# Antibody Fv variants against a bacterial methyltransferase type 12

Target, methyltransferase type 12: MVDALPLRPGMRVIEIGRGPGAMAREIAARIGEGHVLAVDRSATAVKQAEAGCAAEIAAGRMSVREASAEDFALLPGEAPYDLAVAIRVGAFDGRFPAAGEQARPRLRAALVPGGKLYIDGGDPLREFPLSQ

Starting Fv, with heavy (H:) and light (L:) chains each numbered sequentially: VH: QVQLVQSGAEVKKPGASVKVSCKAFGYTFTNLFIHWVRQAPGQGLEWVGWINPRYGKTRYAQKFQGRVTMTRDTSISTAYMELSRLRSDDTAVYYCARLVPPPHPTGFGYWGQGTMVTVSS VL: DIQMTQSPSSVSASVGDRVTIACQASQSIYNLLNWYQQRPGKAPQLLIYKASTLQSGVPSRFSGSGSGTDFTLTINSLQPEDFATYYCQQSRSGPRTFGGGTKLEIK

Computed backbone of the complex, before any changes:
Amino acid sequence: MVDALPLRPGMRVIEIGRGPGAMAREIAARIGEGHVLAVDRSATAVKQAEAGCAAEIAAGRMSVREASAEDFALLPGEAPYDLAVAIRVGAFDGRFPAAGEQARPRLRAALVPGGKLYIDGGDPLREFPLSQ
Amino acid sequence: QVQLVQSGAEVKKPGASVKVSCKAFGYTFTNLFIHWVRQAPGQGLEWVGWINPRYGKTRYAQKFQGRVTMTRDTSISTAYMELSRLRSDDTAVYYCARLVPPPHPTGFGYWGQGTMVTVSS
Amino acid sequence: DIQMTQSPSSVSASVGDRVTIACQASQSIYNLLNWYQQRPGKAPQLLIYKASTLQSGVPSRFSGSGSGTDFTLTINSLQPEDFATYYCQQSRSGPRTFGGGTKLEIK
């Protein structure tokens, strides 16, 4: 799954959803001195990710934030991200398309020009269009 | 409290290799990358590469690809940089450096004292 | 690789002067720029990170500004200890490239 992402050293990456942060930790290992922001609407998932990824967080390679994709915004002074990934997230997998529509402009504003969102359901990943 | 202590000065002939060490104190060595930066006499700073001490993964500047090898020994909290097929223009002070951790900068907040490597025939 | 261009390469100034040093990136690095001071014979020391945030212990006469591609380091009311070489460095991506340096000399 992570091997299918077009990761480069130093990238800034948002992972949306995915619970305790295992994928975010693997991404952090691949991008080196870049940064992974793990976003989840669940306070329980955030606490689990904080506990499971404590070393990465202490090193500045990872951060965790309680937020929904449809309400997401960069913090003041936060640099934008190079790409985003969302695995089994209802806003993007067809289960909750209204939430996906709301999230689209939020993620576009949080990414660099040309930054993309990758979702499950491809081989193994596919692009979710942010322009529509 | 955080300190990076490097091995002593080296004098080498062209074609030889040099291995510089950097011993880390005051933090968990495997948590933060060690970077290497060099500075030729009277010149600016030049990034050489990094090592992730936890996994041993490395990244090198293109200019050094094929001649530099970065390693570590986690049991003694020490990183190493080896530069092979030395040339006179490799004469420089070699620094190891580490980032300041969160919520802090992406800048190099901690530096070793430097290791002078002189390459002369 | 992101290229970093510093200007001027040297500047002469007197104690009490205000000095500005410019740094330009070949592509946007947002606010991910660091400034270092290096005194002769010493390792560099971090002054400023994220373009404008002073590192702990750095005097308030130092300030940084800019975003995107154009950045400035300003030293207000120079002190004798400020005569050193200054480097910018991007931390946006991979190879953490430095500017060529600006040597600040006493007039």

All structures and effects on binding are computed rather than measured, and may be mistaken.

## Round 1. H:p.His104Gly

The replacement H:p.His104Gly, in CDR-H3, is expected to enhance affinity over the starting design. The histidine has no stable contact with the target, whereas the glycine backbone hydrogen-bonds to target His35 and to the backbone of target Gly60. Glycine is flexible and lacks a side chain, which probably lets the main chain approach these partners. This variant becomes the running best.

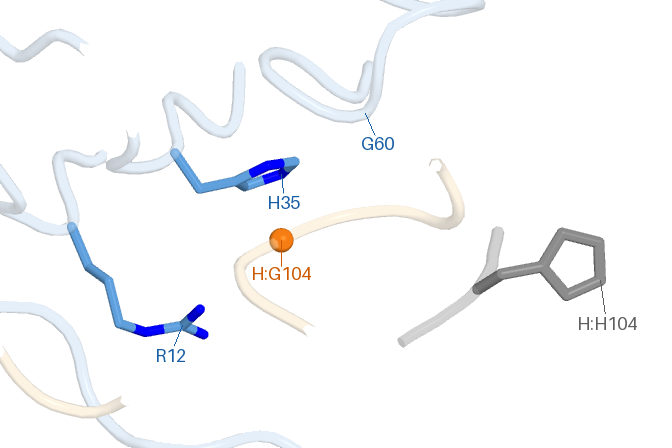
H:p.His104Gly near target Arg12, His35 and Gly60, with the earlier binder superposed on the new pose (old side chain gray, new residue orange, target residues blue). In every panel, a dashed line is a polar contact in that particular model; the text counts only contacts that most of the models share.

## Round 2. L:p.Tyr30Arg

In CDR-L1, L:p.Tyr30Arg is expected to reduce affinity sharply. The tyrosine rests against target Pro80 and Val112, while the arginine variant cannot be placed reliably, so its contacts are unknown. These two nonpolar loop residues plausibly suit an aromatic ring better than a flexible, charged side chain. The tyrosine stays.

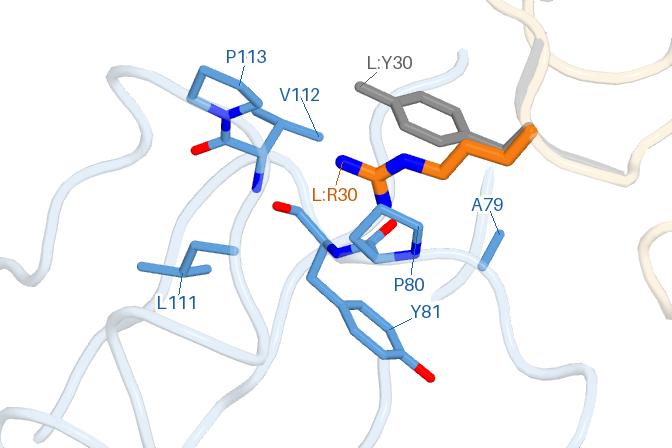
L:p.Tyr30Arg superposed on the earlier design's pose, with target Ala79, Pro80, Tyr81, Leu111, Val112 and Pro113.

## Round 3. H:p.Phe33Trp

H:p.Phe33Trp enlarges an aromatic side chain in CDR-H1 and is expected to hurt binding. Phenylalanine lies against target Gly32 and Glu33. Tryptophan keeps both contacts and also reaches target Arg61, but the backbone of H:Asn31 loses its hydrogen bond to that arginine. The larger ring may fit less comfortably despite its reach, and it is not carried forward.

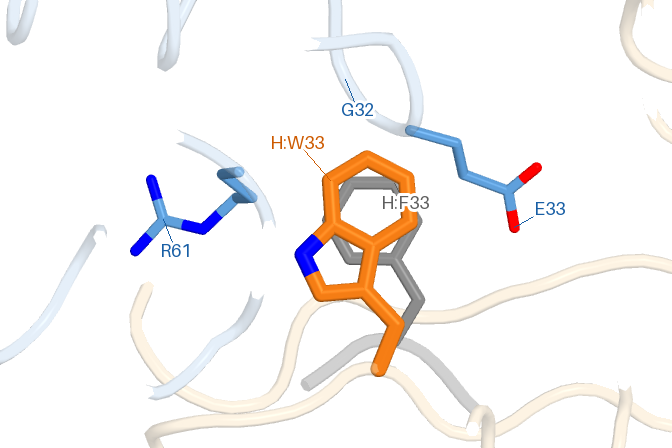
H:p.Phe33Trp beside target Gly32, Glu33 and Arg61.

## Round 4. H:p.Pro102Lys

A large gain in affinity is expected from H:p.Pro102Lys in CDR-H3. Direct contacts hardly account for it: proline grazes target Gly60, and lysine only brushes target Ala59 and Gly60. Elsewhere, the H:Gly104 backbone gains a hydrogen bond to target Arg12, while the H:Asn31 backbone loses its bond to target Arg61. Lysine may favor a loop shape that presents H:Gly104 better. It joins that glycine in the running best.

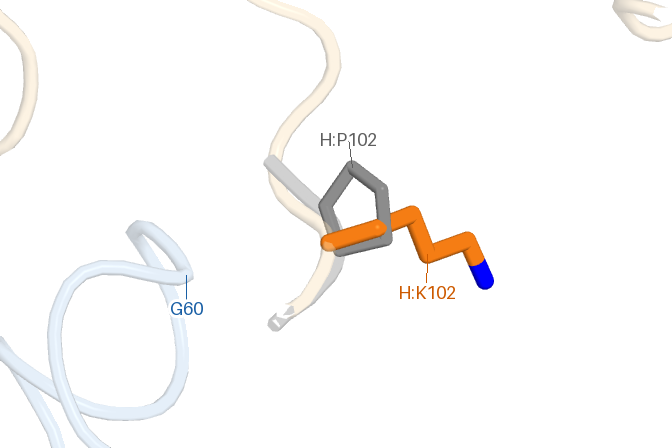
H:p.Pro102Lys next to target Gly60.

## Round 5. L:p.Arg92Glu

Reversing a charge in CDR-L3 with L:p.Arg92Glu is expected to hurt binding severely. The arginine forms a salt bridge with target Asp82, and the glutamate variant yields no dependable binding geometry. Glutamate cannot make the same charge pair and may be repelled by the aspartate. The running best is unchanged.

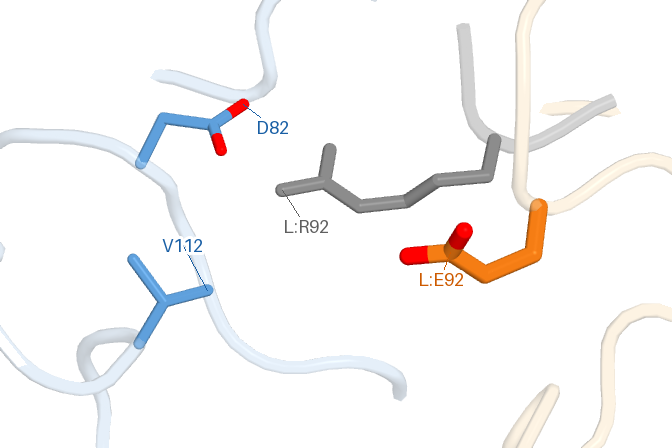
L:p.Arg92Glu with target Asp82 and Val112.

## Round 6. H:p.Arg54Lys

Predicted affinity is essentially unchanged by H:p.Arg54Lys in CDR-H2. Arginine makes only glancing contact with Ala55, in a target helix, and lysine has no persistent partner. The position appears peripheral, with little to choose between these two positive side chains. Arginine is retained.

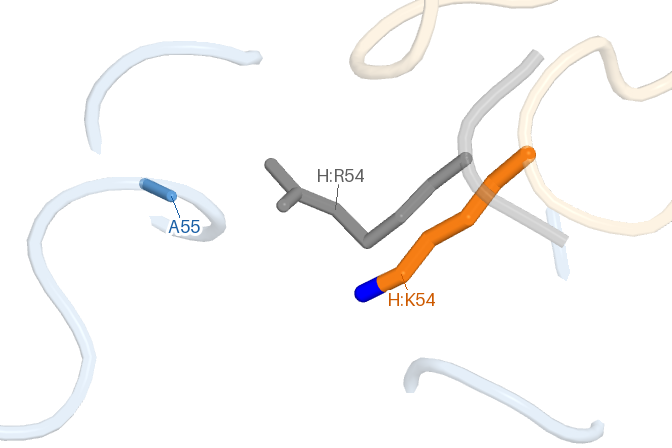
H:p.Arg54Lys near target Ala55.

## Round 7. H:p.Phe33Pro

H:p.Phe33Pro is expected to reduce affinity greatly. In the running best, the phenylalanine contacts target Gly32, Glu33 and Arg61, whereas proline reaches only the first two. A backbone hydrogen bond from H:Asn31 to target Arg61 and a contact between H:Tyr55 and target Ala29 appear, but do not compensate. Proline offers less surface and may also constrain CDR-H1, so phenylalanine stays.

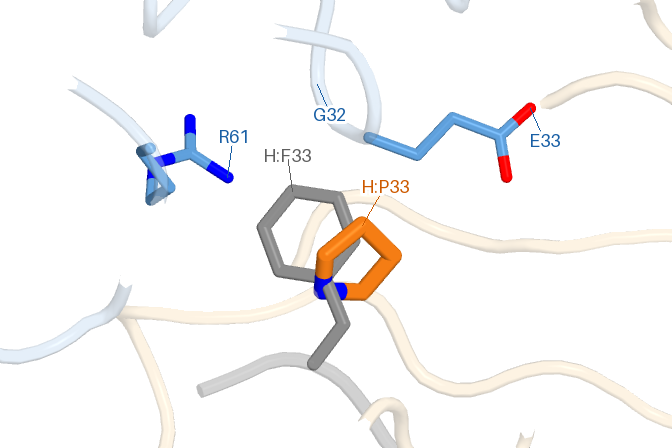
H:p.Phe33Pro with target Gly32, Glu33 and Arg61.

## Round 8. L:p.Arg92Asn

With the neutral replacement L:p.Arg92Asn, a steep loss of affinity is expected. Asparagine cannot reproduce the salt bridge to target Asp82, and the modelled placement is too uncertain to assign new contacts. Taken with round 5, this suggests that avoiding repulsion is not enough and that the site needs the charge or reach of arginine. The variant is set aside.

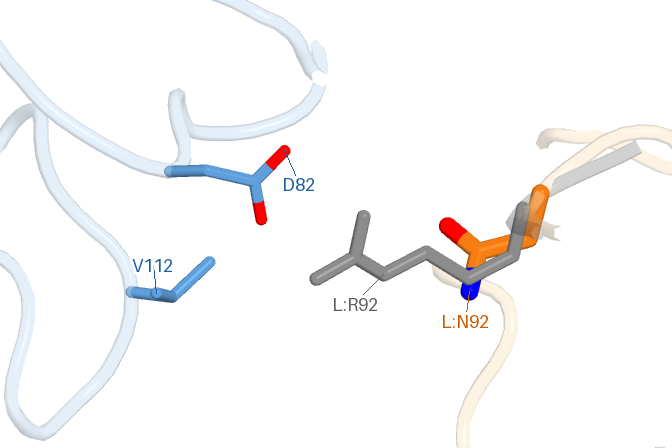
L:p.Arg92Asn near target Asp82 and Val112.

## Round 9. H:p.Gly104Tyr

Placing a ring in CDR-H3 through H:p.Gly104Tyr is expected to hurt binding. Tyrosine leans on target His35, and L:Arg96 gains contact with target Glu33, but the glycine's backbone hydrogen bonds to target Arg12, His35 and Gly60 disappear. Both histidine and tyrosine fare worse than glycine here, consistent with bulk keeping the main chain away from the target. Glycine remains.

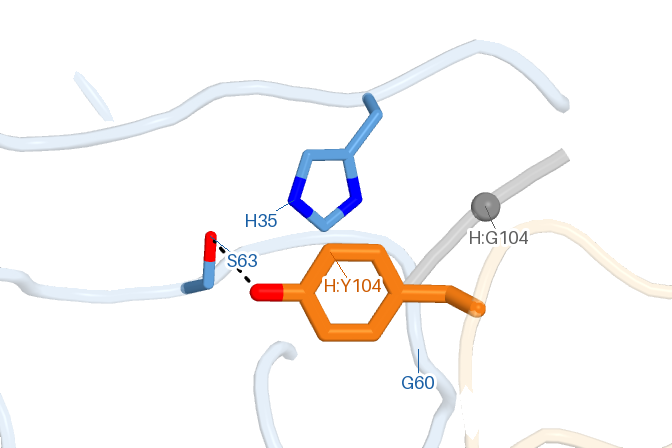
H:p.Gly104Tyr with target His35, Gly60 and Ser63.

## Round 10. H:p.Lys102Phe

H:p.Lys102Phe is expected to reduce affinity. The lysine's faint contacts with target Ala59 and Gly60 give way to a faint contact with Gly60 alone, and H:Trp50 gains a hydrogen bond to target Glu33. These changes do not explain the result. Since lysine outperforms both proline and phenylalanine, a flexible, polar side chain may suit this position, and it is kept.

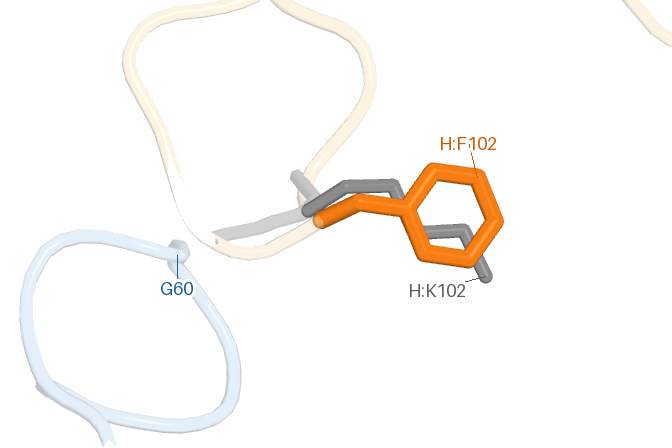
H:p.Lys102Phe beside target Gly60.

## Round 11. H:p.Pro103Tyr

Affinity is expected to fall substantially with H:p.Pro103Tyr in CDR-H3. Proline only skims target His35 and Gly60. Tyrosine settles against target Ser63 instead, and the neighboring H:Gly104 loses its backbone hydrogen bonds to target Arg12 and Gly60. The proline probably matters more for shaping the loop than for its own contacts, and it stays in the running best.

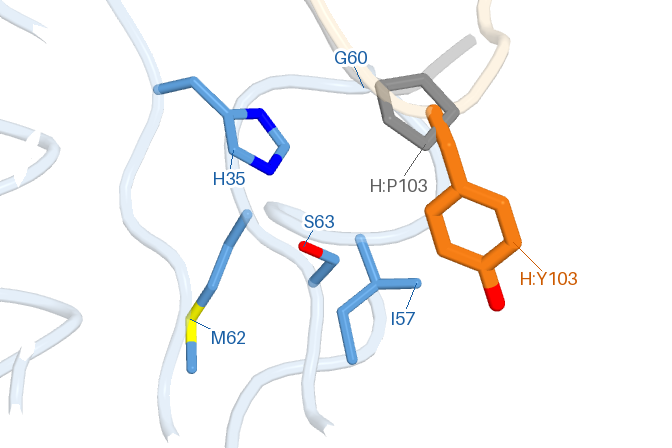
H:p.Pro103Tyr among target His35, Ile57, Gly60, Met62 and Ser63.

## Round 12. H:p.Phe33Thr

The small, polar replacement H:p.Phe33Thr is expected to hurt binding greatly. Threonine hydrogen-bonds to target Glu33 but gives up the ring's packing against target Gly32, Glu33 and Arg61. Elsewhere, the H:Asn31 backbone bonds to target Arg61, H:Tyr55 meets target Ala29, and H:Leu99 meets target Glu33, without offsetting the loss. Tryptophan costs less than proline or threonine, which suggests that this site favors a flat aromatic surface. Phenylalanine is retained.

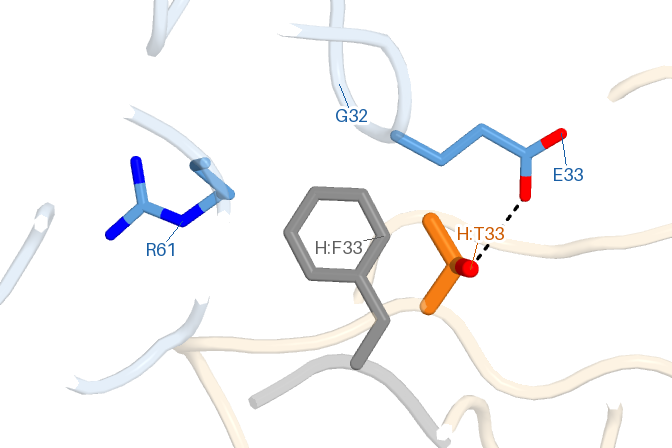
H:p.Phe33Thr next to target Gly32, Glu33 and Arg61.

## Round 13. H:p.Pro103Asn

Reduced affinity is expected for H:p.Pro103Asn. Asparagine makes fuller contact with target His35 in place of the proline's light touch on His35 and Gly60, and the H:Asn31 backbone gains a hydrogen bond to target Arg61. The contacts alone do not explain the decline. Loss of proline's rigidity would fit both replacements at this position, with the bulkier tyrosine disturbing the loop more. Proline is kept.

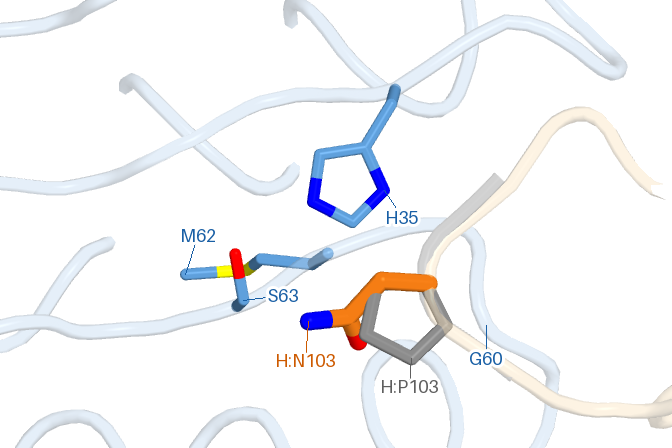
H:p.Pro103Asn with target His35, Gly60, Met62 and Ser63.

## Round 14. L:p.Asn31His

L:p.Asn31His, in CDR-L1, is expected to reduce affinity sharply. Histidine preserves the asparagine's hydrogen bond to the backbone of target Gly77 and adds contacts with target Glu78 and Ala79. In the heavy chain, the H:Asn31 backbone bonds to target Arg61 and H:Tyr55 reaches target Ala29. Nothing in these gains accounts for the penalty, although the ring may be harder to accommodate than a compact amide. The running best keeps asparagine.

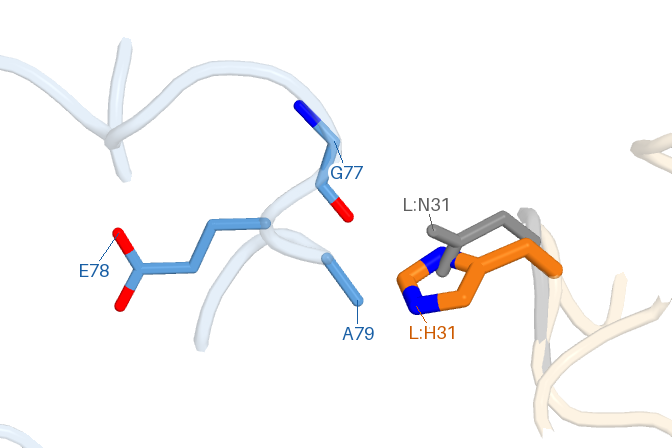
L:p.Asn31His alongside target Gly77, Glu78 and Ala79.

## Round 15. H:p.Trp50Val

Shrinking a CDR-H2 side chain with H:p.Trp50Val is expected to help binding. Tryptophan sits against target Gly32, whereas valine only just reaches target Glu33. However, H:His35 and H:Leu99 both gain contact with that glutamate. Removing the bulky ring plausibly lets these binder residues close around it. The replacement enters the running best.

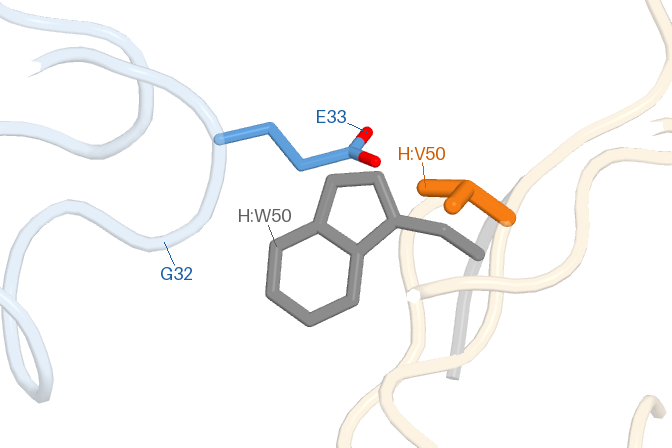
H:p.Trp50Val near target Gly32 and Glu33.

## Final design and what the predictions favor

The best design overall carries H:p.Trp50Val/p.Pro102Lys/p.His104Gly and an unchanged light chain. Together, these replacements are expected to enhance affinity greatly over the start, and the interface is modelled with confidence.

Final Fv: VH: QVQLVQSGAEVKKPGASVKVSCKAFGYTFTNLFIHWVRQAPGQGLEWVGVINPRYGKTRYAQKFQGRVTMTRDTSISTAYMELSRLRSDDTAVYYCARLVPKPGPTGFGYWGQGTMVTVSS VL: DIQMTQSPSSVSASVGDRVTIACQASQSIYNLLNWYQQRPGKAPQLLIYKASTLQSGVPSRFSGSGSGTDFTLTINSLQPEDFATYYCQQSRSGPRTFGGGTKLEIK

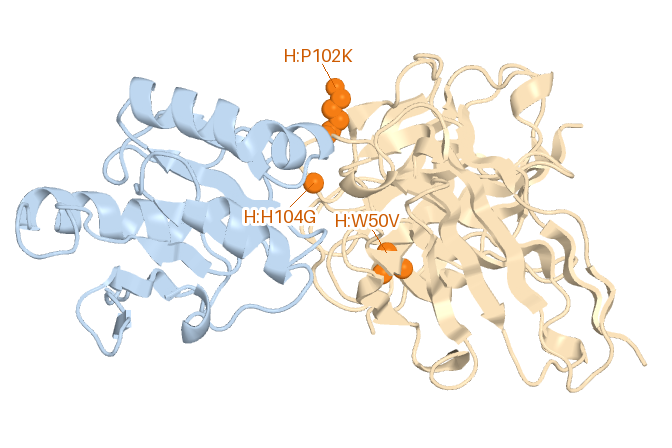
The whole final complex, with the target pale blue, the binder pale orange and the side chains that differ from the start as orange spheres.

In CDR-H3, the predictions favor a close approach by the main chain. H:Gly104 makes backbone hydrogen bonds to the target's strand residues Arg12 and His35 and its loop residue Gly60. H:Pro103 and H:Lys102 appear to contribute indirectly, and the aromatic residues tried at all three positions are disfavored.

Around target Gly32 and Glu33, the favored arrangement is a phenyl ring at H:33 and a compact valine at H:50. H:His35 then hydrogen-bonds to the glutamate, and H:Leu99 lies against it. H:Leu32 and H:Pro101 also contact target Ala59, and H:Arg59 contacts target Pro9, although no round tests these positions.

In the light chain, the predictions favor aromatic H-bond-capable tyrosine at L:30 against target Pro80 and Val112, the small amide of L:Asn31 at the backbone of target Gly77, and positive L:Arg92 opposite target Asp82. The untested L:Leu32 adds contact with target Ala79.

The largest predicted losses come from removing the aromatic ring at H:33 or L:30, neutralizing or reversing the charge at L:92, and placing tyrosine at H:103 or histidine at L:31. Extra contacts alone are a poor guide, since several variants that gain them are still expected to bind more weakly.